Researcher: An asparagine near the end of a helix, just before a glycine turn, marks the site on our target, a DNA-binding helix-turn-helix protein. The binder is an antibody Fv, numbered sequentially along each chain.

Target: MDNVKFSLAAARVNAGYTQAEVAKMLHKTPQTIVNWENGRSPIDTANFVFLCELYKVPQSFIFVPSKST

Starting design: VH: QVQLVQSGAEVKKPGSSVKVSCKASGYTFTDMRINWVRQAPGQGLEWIGQIRVSDDSTNYNAKFQGRVTITVDKSTTTAYMELSSLRSEDTAVYFCAGLLFGEYGTLEEYWGQGTTVTVSS VL: DIQMTQSPSSLSASVGDRVTITCKASQDIIILLAWYQQKPGKAPKFLIYYAYRLSWGVPDRFSGSGSGTDFTLTISSLQPEDFATYFCQQSSNFPRTFGQGTKLEIK

Here is the predicted structure of the unmutated complex.
């Protein structure tokens, strides 16, 4: 079985977006997008669903950093 | 089905500009990313840049920054690539390629037939 | 820029052969790797995306594999129409970059 997982950053770049563009669409700062992508902040379900729709990938394609330590 | 039809071959002198058109047919032009790629004679493929049709956002290969402008006209479903300050090494076939994101993570990509640009003195 | 290096630069094979072409990225691109087929005088044809997914209409004798930096295109039983040049391309980072190509010739 093929385990296809993108990072959030890879999904964004593949879809052709900059972090600043995504931040603007979500009414967040670019640093918020950076923190989600590097796992420094957990992304909530609502924003994750929105990003998957924006990037046009199923949620199952993305590895979500669900735990920070 | 999407088709991309490009403008005809061009012969240009060094220092001039060329503007290549890429007309899309079918549905979903506003959902496309249009990439421009060139291929010099006997060489590989080189990415020039991309435009996201929905909001006109562009991203250019730094090699061409300052010499290339990619635009779209949504009313005619046509993308354009203009390259200025032409040199002999710009002689190549120029392709447009339309990328569409489909359902369930599928991708579709359609290529124009290519436009030969010859730069000679 | 991410450099994409293909191996071999060319190869000769016979109809019915199993052919393997490799592509190496200079940094981790996860699975954001596409394969293209190009015949002389024609535009590239989109074969495989996300390292392993076949584009619409591509025969299942074509397959892709790999992740990270090392990727492989395999043709399980070569057909006469498969003689072409093959390119890999990454979409993980801007600028998008292509491998230098692998020319597959009839033996």
């Amino acid at each position: 079985m093929d385990n296809v997982k993108f990072s959030l950053a890879a999904a964004r770049v593949n879809a052709g977006y900059t972090q600043a563009e995504v931040a603007k669409m979500l009414h967040k700062t670019p640093q918020t997008i950076v923190n989600w992508e590097n796992g420094r902040s957990p992304i909530d379900t609502a924003n994750f669903v929105f990003l998957c729709e924006l990037y046009k990938v199923p949620q199952s394609f993305i590895f979500v950093p669900s735990k920070s330590t | 089905q999407v088709q991309l039809v490009q403008s005809g071959a061009e012969v240009k002198k060094p220092g001039s500009s060329v503007k290549v058109s890429c007309k899309a047919s079918g549905y979903t032009f506003t959902d496309m990313r249009i990439n421009w790629v060139r291929q010099a004679p006997g060489q590989g493929l080189e990415w020039i840049g991309q435009i996201r049709v929905s909001d006109d956002s562009t991203n250019y290969n730094a090699k061409f920054q300052g010499r290339v402008t990619i635009t779209v006209d949504k009313s005619t479903t046509t993308a354009y690539m203009e390259l200025s300050s032409l040199r002999s090494e710009d002689t190549a076939v120029y392709f447009c390629a339309g990328l569409l994101f489909g359902e369930y993570g599928t991708l579709e990509e359609y290529w124009g037939q290519g436009t030969t640009v010859t730069v000679s003195s | 820029d991410i450099q994409m290096t293909q191996s071999p630069s060319s190869l000769s094979a016979s109809v019915g052969d199993r052919v393997t072409i490799t592509c190496k990225a200079s940094q981790d691109i996860i699975i954001l790797l596409a394969w293209y087929q190009q015949k002389p005088g024609k535009a590239p044809k989109f074969l495989i995306y996300y390292a392993y997914r076949l584009s619409w209409g591509v025969p299942d004798r074509f397959s892709g594999s790999g992740s990270g930096t090392d990727f492989t295109l395999t043709i399980s039983s070569l057909q006469p129409e498969d003689f072409a040049t093959y390119f890999c391309q990454q979409s993980s980072n801007f600028p998008r970059t292509f491998g230098q190509g692998t020319k597959l010739e009839i033996k």

Modeller: These structures and outcomes come from a structure prediction model, and real binding could differ. Each variant is compared with the template, the best design so far. That is initially the starting design, which the model cannot place reliably on the target.

Researcher: What does light-chain Arg96→Lys do in CDR-L3?

Modeller: It ranks worse. Lysine keeps the positive charge but loses arginine's broad hydrogen-bonding head. Neither design docks convincingly, so no particular contact explains the drop.

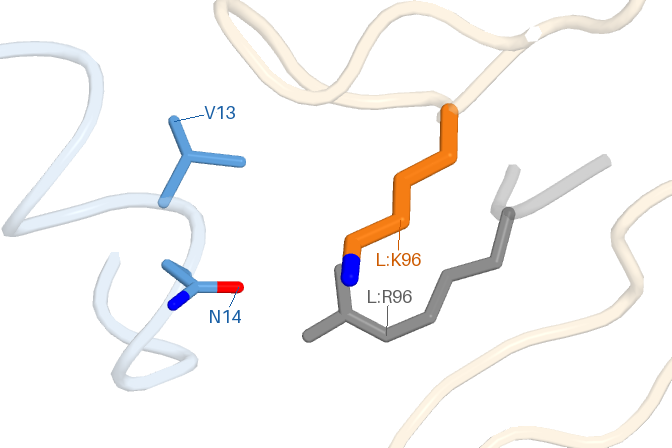
Light-chain Arg96→Lys near target Val13 and Asn14, with the old side chain gray, the new one orange and target residues blue. The close-ups each come from a single predicted structure, whose polar contacts are dashed; the text follows the consensus of the predictions, so the two can differ.

Researcher: And heavy-chain Tyr104→His, in CDR-H3?

Modeller: The modelled interaction gets weaker. The ring becomes smaller and more polar, but with the placement still uncertain, the cause is unclear.

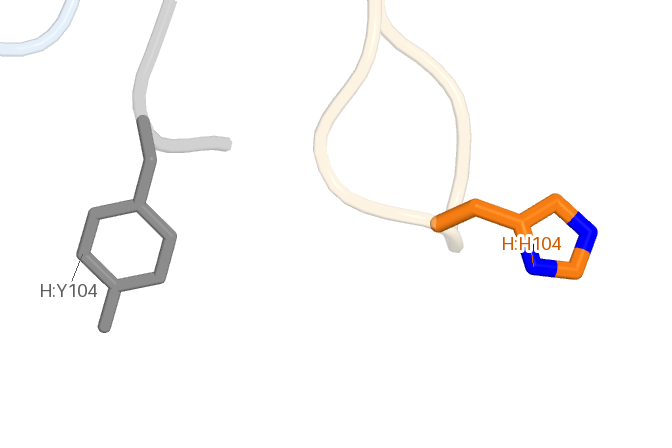
Heavy-chain Tyr104→His, with the old binder overlaid on the new pose and no target residue close enough to draw.

Researcher: What about light-chain Ser91→Tyr, in CDR-L3?

Modeller: That is expected to reduce affinity. A bulky ring may be hard to fit in place of a small serine, though there is no trustworthy pose to confirm it.

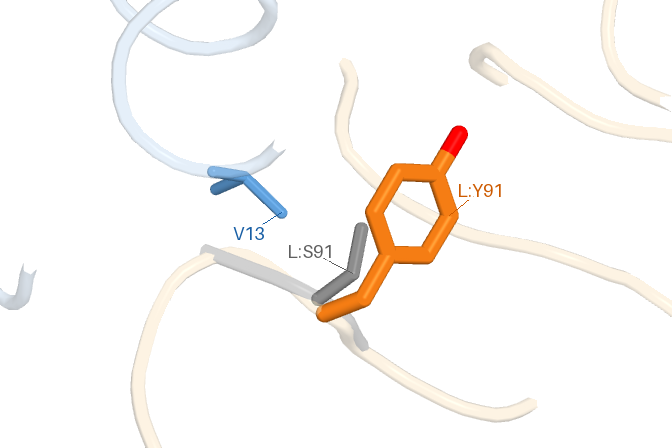
Light-chain Ser91→Tyr near target Val13, with the old binder overlaid on the new pose.

Researcher: How does light-chain Arg96→Leu fare?

Modeller: It ranks worse, and the docking stays unresolved. Both a charged and a hydrophobic replacement fall short, which suggests that arginine's shape or hydrogen bonding matters here.

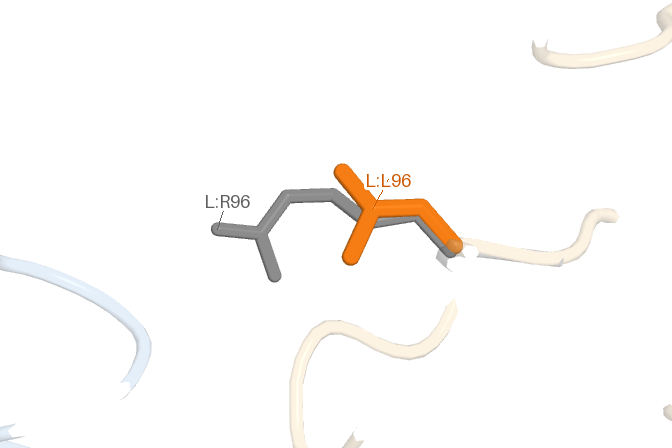
Light-chain Arg96→Leu, with the old binder overlaid on the new pose and no target residue within drawing range.

Researcher: What happens with light-chain Leu32→Val, in CDR-L1?

Modeller: The ranking hardly moves. A credible pose does appear, with the smaller valine against target Phe6 and Asn14, but the template keeps leucine.

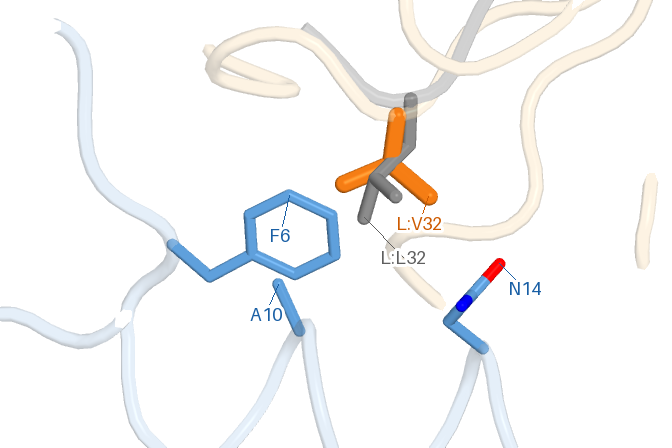
Light-chain Leu32→Val beside target Phe6, Ala10 and Asn14.

Researcher: And light-chain Leu32→Phe?

Modeller: The modelled interaction weakens, and the binder has no settled position. Since valine is tolerated, the space may suit an aliphatic side chain better than a large, rigid ring.

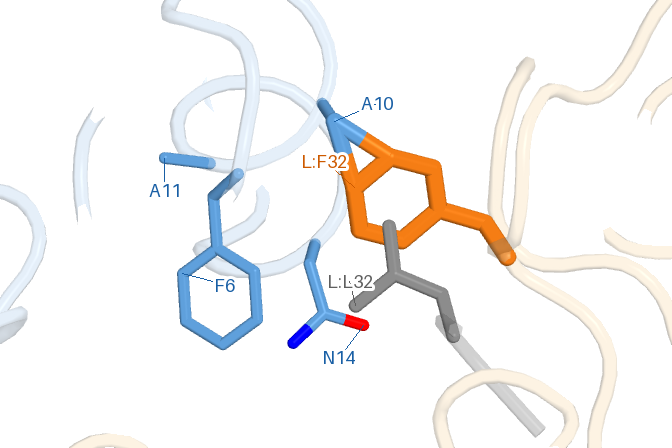
Light-chain Leu32→Phe with target Phe6, Ala10, Ala11 and Asn14.

Researcher: What of light-chain Phe94→Met, in CDR-L3?

Modeller: Predicted affinity stays about level. This variant can be placed, but the flexible methionine only grazes target Val13. Phenylalanine stays.

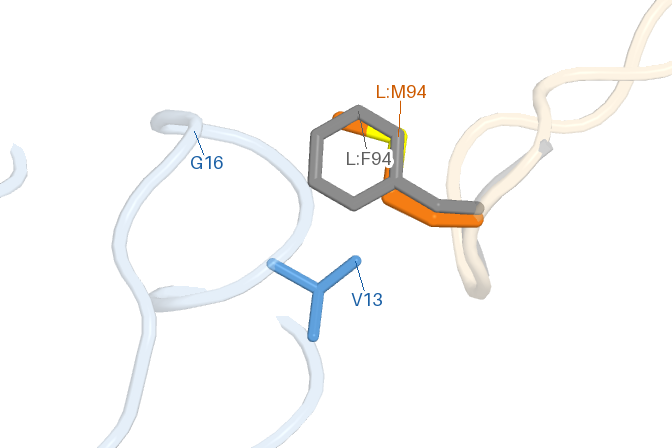
Light-chain Phe94→Met near target Val13 and Gly16.

Researcher: Does light-chain Ile30→Asp, in CDR-L1, change anything?

Modeller: It ranks about the same. The binder takes a defined position, with aspartate against target Phe6 and hydrogen-bonded to the backbone and side chain of Ser7. A carboxylate suits those donors, yet the edit brings no clear gain and is not kept.

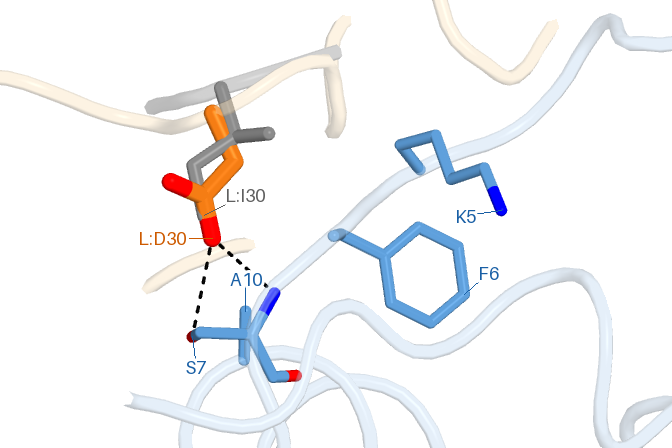
Light-chain Ile30→Asp beside target Lys5, Phe6, Ser7 and Ala10.

Researcher: How about heavy-chain Arg33→Tyr, in CDR-H1?

Modeller: The modelled interaction gets stronger, and this becomes the template. The uncertain docking gives way to a reliable pose, in which tyrosine lies against target Ala15 and Gly16 and hydrogen-bonds to the Ala15 backbone. This compact turn probably accepts a neutral packing surface more readily than a long, charged side chain.

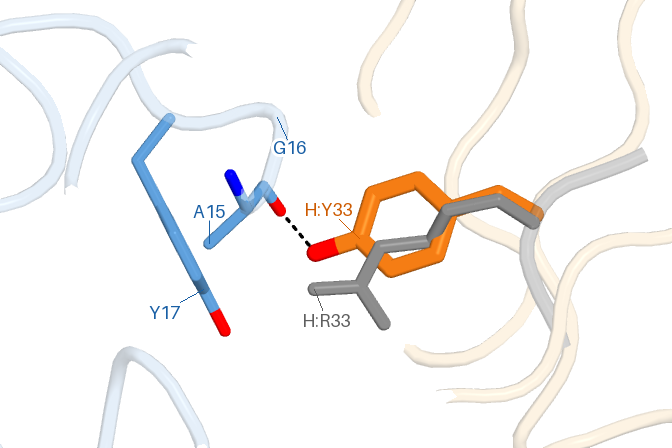
Heavy-chain Arg33→Tyr at target Ala15, Gly16 and Tyr17.

Researcher: On that template, what does light-chain Phe94→Tyr do?

Modeller: It is expected to reduce affinity. Both rings rest on target Val13 and Gly16, and tyrosine adds a hydrogen bond to the Gly16 backbone. However, light-chain Arg96 loses its bond to the backbone of target Asn14, so the new bond may come at the cost of a more useful one.

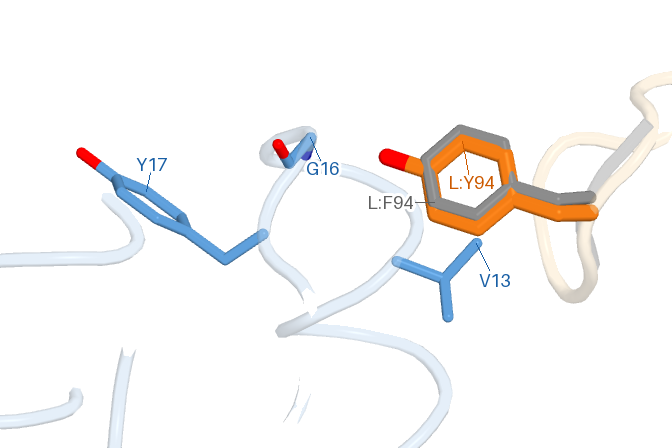
Light-chain Phe94→Tyr against target Val13, Gly16 and Tyr17.

Researcher: And heavy-chain Tyr33→Leu?

Modeller: It ranks better and is carried forward. Leucine keeps the packing on target Gly16 but gives up the Ala15 contacts, and heavy-chain Ser57 loses its hydrogen bond to target Glu21. In exchange, heavy-chain Gln50 bonds to the Gly16 backbone, light-chain Ser91 meets target Asn14, and light-chain Phe94 reaches target Tyr17. The smaller side chain seems to let its neighbours close around the turn.

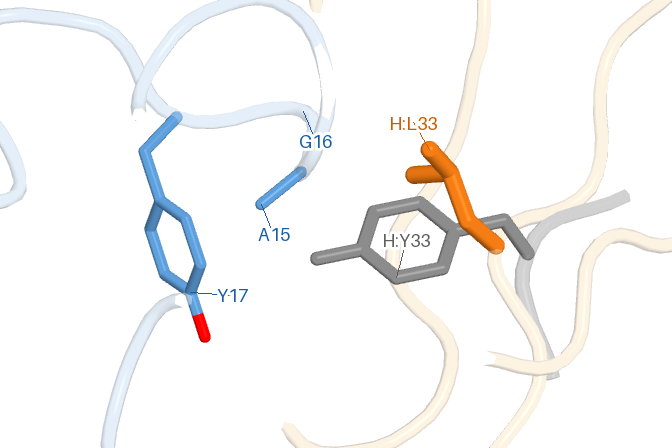
Heavy-chain Tyr33→Leu at target Ala15, Gly16 and Tyr17.

Researcher: What about the isomer, heavy-chain Leu33→Ile?

Modeller: The modelled interaction gets much weaker. Where leucine sits against target Gly16, isoleucine merely brushes Ala15 and Gly16, and light-chain Ser91 no longer packs against target Asn14. Branching next to the backbone probably fits this turn poorly, since leucine and tyrosine both branch farther out.

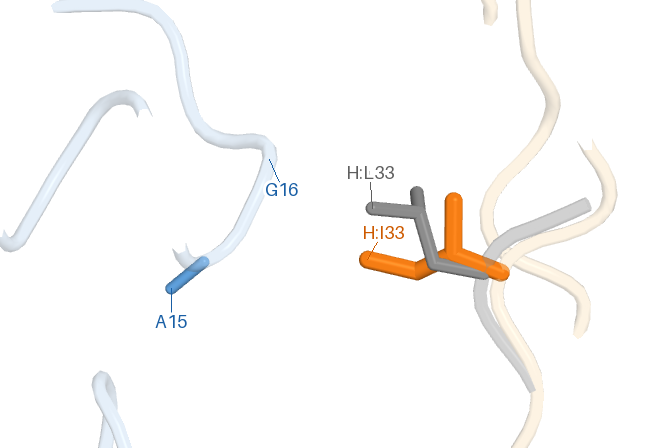
Heavy-chain Leu33→Ile near target Ala15 and Gly16.

Researcher: In CDR-L2, what does light-chain Tyr50→Val do?

Modeller: A large drop in affinity is expected. Tyrosine packs against target Phe6 and Asn14 and hydrogen-bonds to Asn14. Valine has neither the reach nor the hydroxyl, and the model can no longer place the binder with confidence.

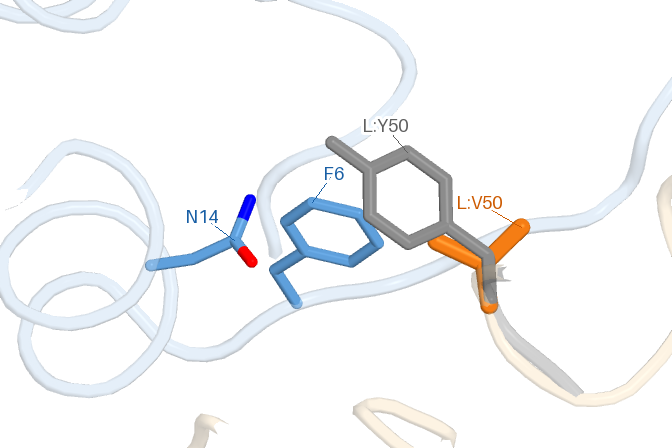
Light-chain Tyr50→Val near target Phe6 and Asn14, with the variant overlaid on the earlier pose.

Researcher: And light-chain Tyr50→Glu?

Modeller: It ranks far worse, again without a dependable pose. Glutamate can accept hydrogen bonds, but it puts a charge where a ring meets target Phe6. The position appears to need aromatic packing and a polar tip together.

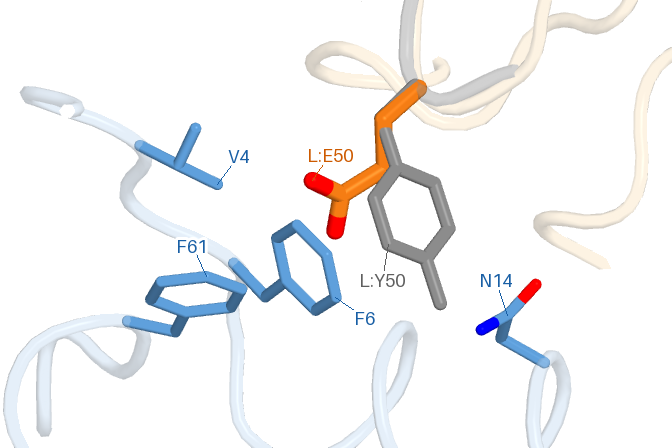
Light-chain Tyr50→Glu near target Val4, Phe6, Asn14 and Phe61, with the variant overlaid on the earlier pose.

Researcher: What happens with heavy-chain Arg52→Ile, in CDR-H2?

Modeller: The modelled interaction weakens sharply. Arginine hydrogen-bonds to the backbone of target Gly16, lies along Tyr17 and forms a salt bridge with Glu21. Isoleucine cannot supply either polar interaction, and the docking becomes uncertain.

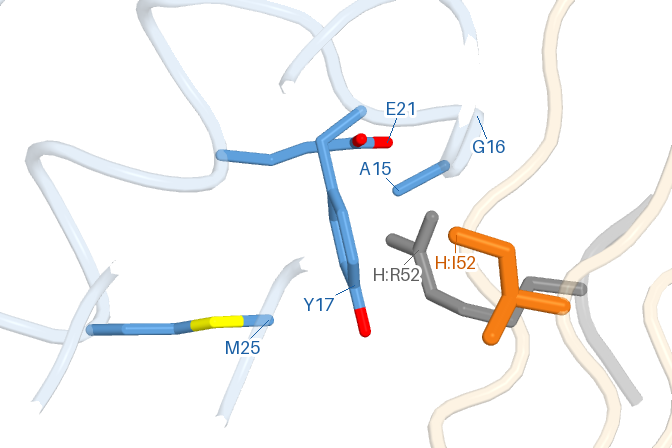
Heavy-chain Arg52→Ile with target Ala15, Gly16, Tyr17, Glu21 and Met25.

Researcher: And heavy-chain Arg52→Val?

Modeller: That too is expected to reduce affinity greatly, and it leaves no reliable pose. Both replacements remove length, charge and hydrogen-bond donors at once, so their separate contributions remain unknown.

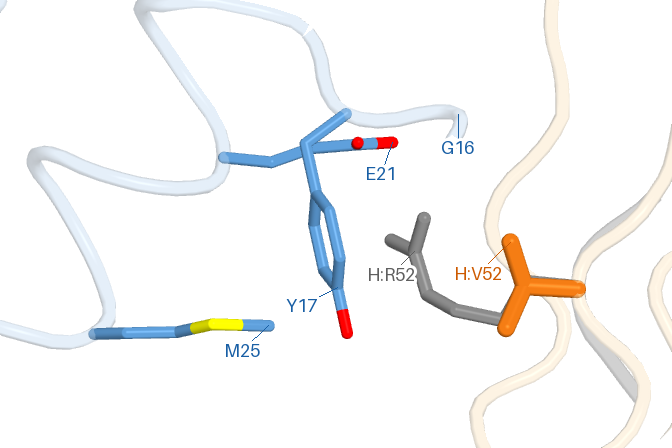
Heavy-chain Arg52→Val near target Gly16, Tyr17, Glu21 and Met25, with the variant overlaid on the earlier pose.

Researcher: What does light-chain Ile30→Glu do?

Modeller: It is expected to enhance affinity, and becomes the template. Glutamate keeps isoleucine's packing on target Phe6 and Ser7 while adding hydrogen bonds to the Ser7 backbone and side chain. Nearby, light-chain Tyr50 and Arg53 now meet target Val4, and light-chain Tyr52 bonds to its backbone. Aspartate makes similar Ser7 bonds without a gain, but on a different template, so glutamate's extra length may not be the reason.

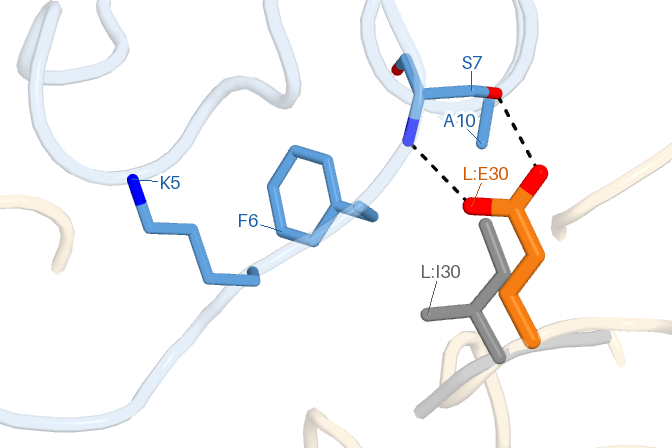
Light-chain Ile30→Glu beside target Lys5, Phe6, Ser7 and Ala10.

Researcher: Which design is best overall?

Modeller: The one carrying heavy-chain Arg33→Leu, reached by way of tyrosine, and light-chain Ile30→Glu. It ranks far better than the starting design, and its predicted interface is confident.

Final design: VH: QVQLVQSGAEVKKPGSSVKVSCKASGYTFTDMLINWVRQAPGQGLEWIGQIRVSDDSTNYNAKFQGRVTITVDKSTTTAYMELSSLRSEDTAVYFCAGLLFGEYGTLEEYWGQGTTVTVSS VL: DIQMTQSPSSLSASVGDRVTITCKASQDIEILLAWYQQKPGKAPKFLIYYAYRLSWGVPDRFSGSGSGTDFTLTISSLQPEDFATYFCQQSSNFPRTFGQGTKLEIK

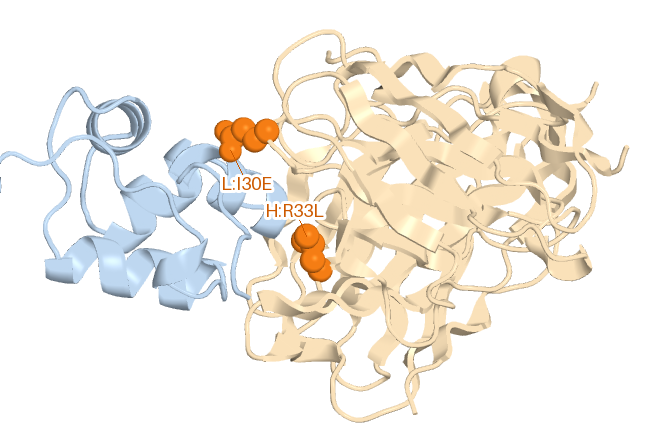
The final complex, with the target pale blue, the binder pale orange and the side chains that differ from the start as orange spheres.

Researcher: So what does this target want from a binder?

Modeller: The predictions favor a close fit around target Asn14 and the Gly16 turn. Light-chain Tyr50, small Ser91 and Arg96 hydrogen-bond to Asn14, and heavy-chain Phe101 packs beside it. The turn prefers leucine at heavy-chain 33, with light-chain Phe94 packing and heavy-chain Gln50 bonding to its backbone. The long, positive heavy-chain Arg52 reaches on to target Glu21.

Around target Val4 and Phe6, the model favors aliphatic side chains at light-chain 31 and 32 and the ring of light-chain Tyr50, with glutamate at light-chain 30 bonding to target Ser7.

The predictions argue most strongly against isoleucine at heavy-chain 33, short hydrophobic side chains at heavy-chain 52, and losing the ring at light-chain 50. They also disfavor bulky rings at light-chain 32 and 91, replacing light-chain Arg96 or heavy-chain Tyr104, and adding a hydroxyl to light-chain Phe94.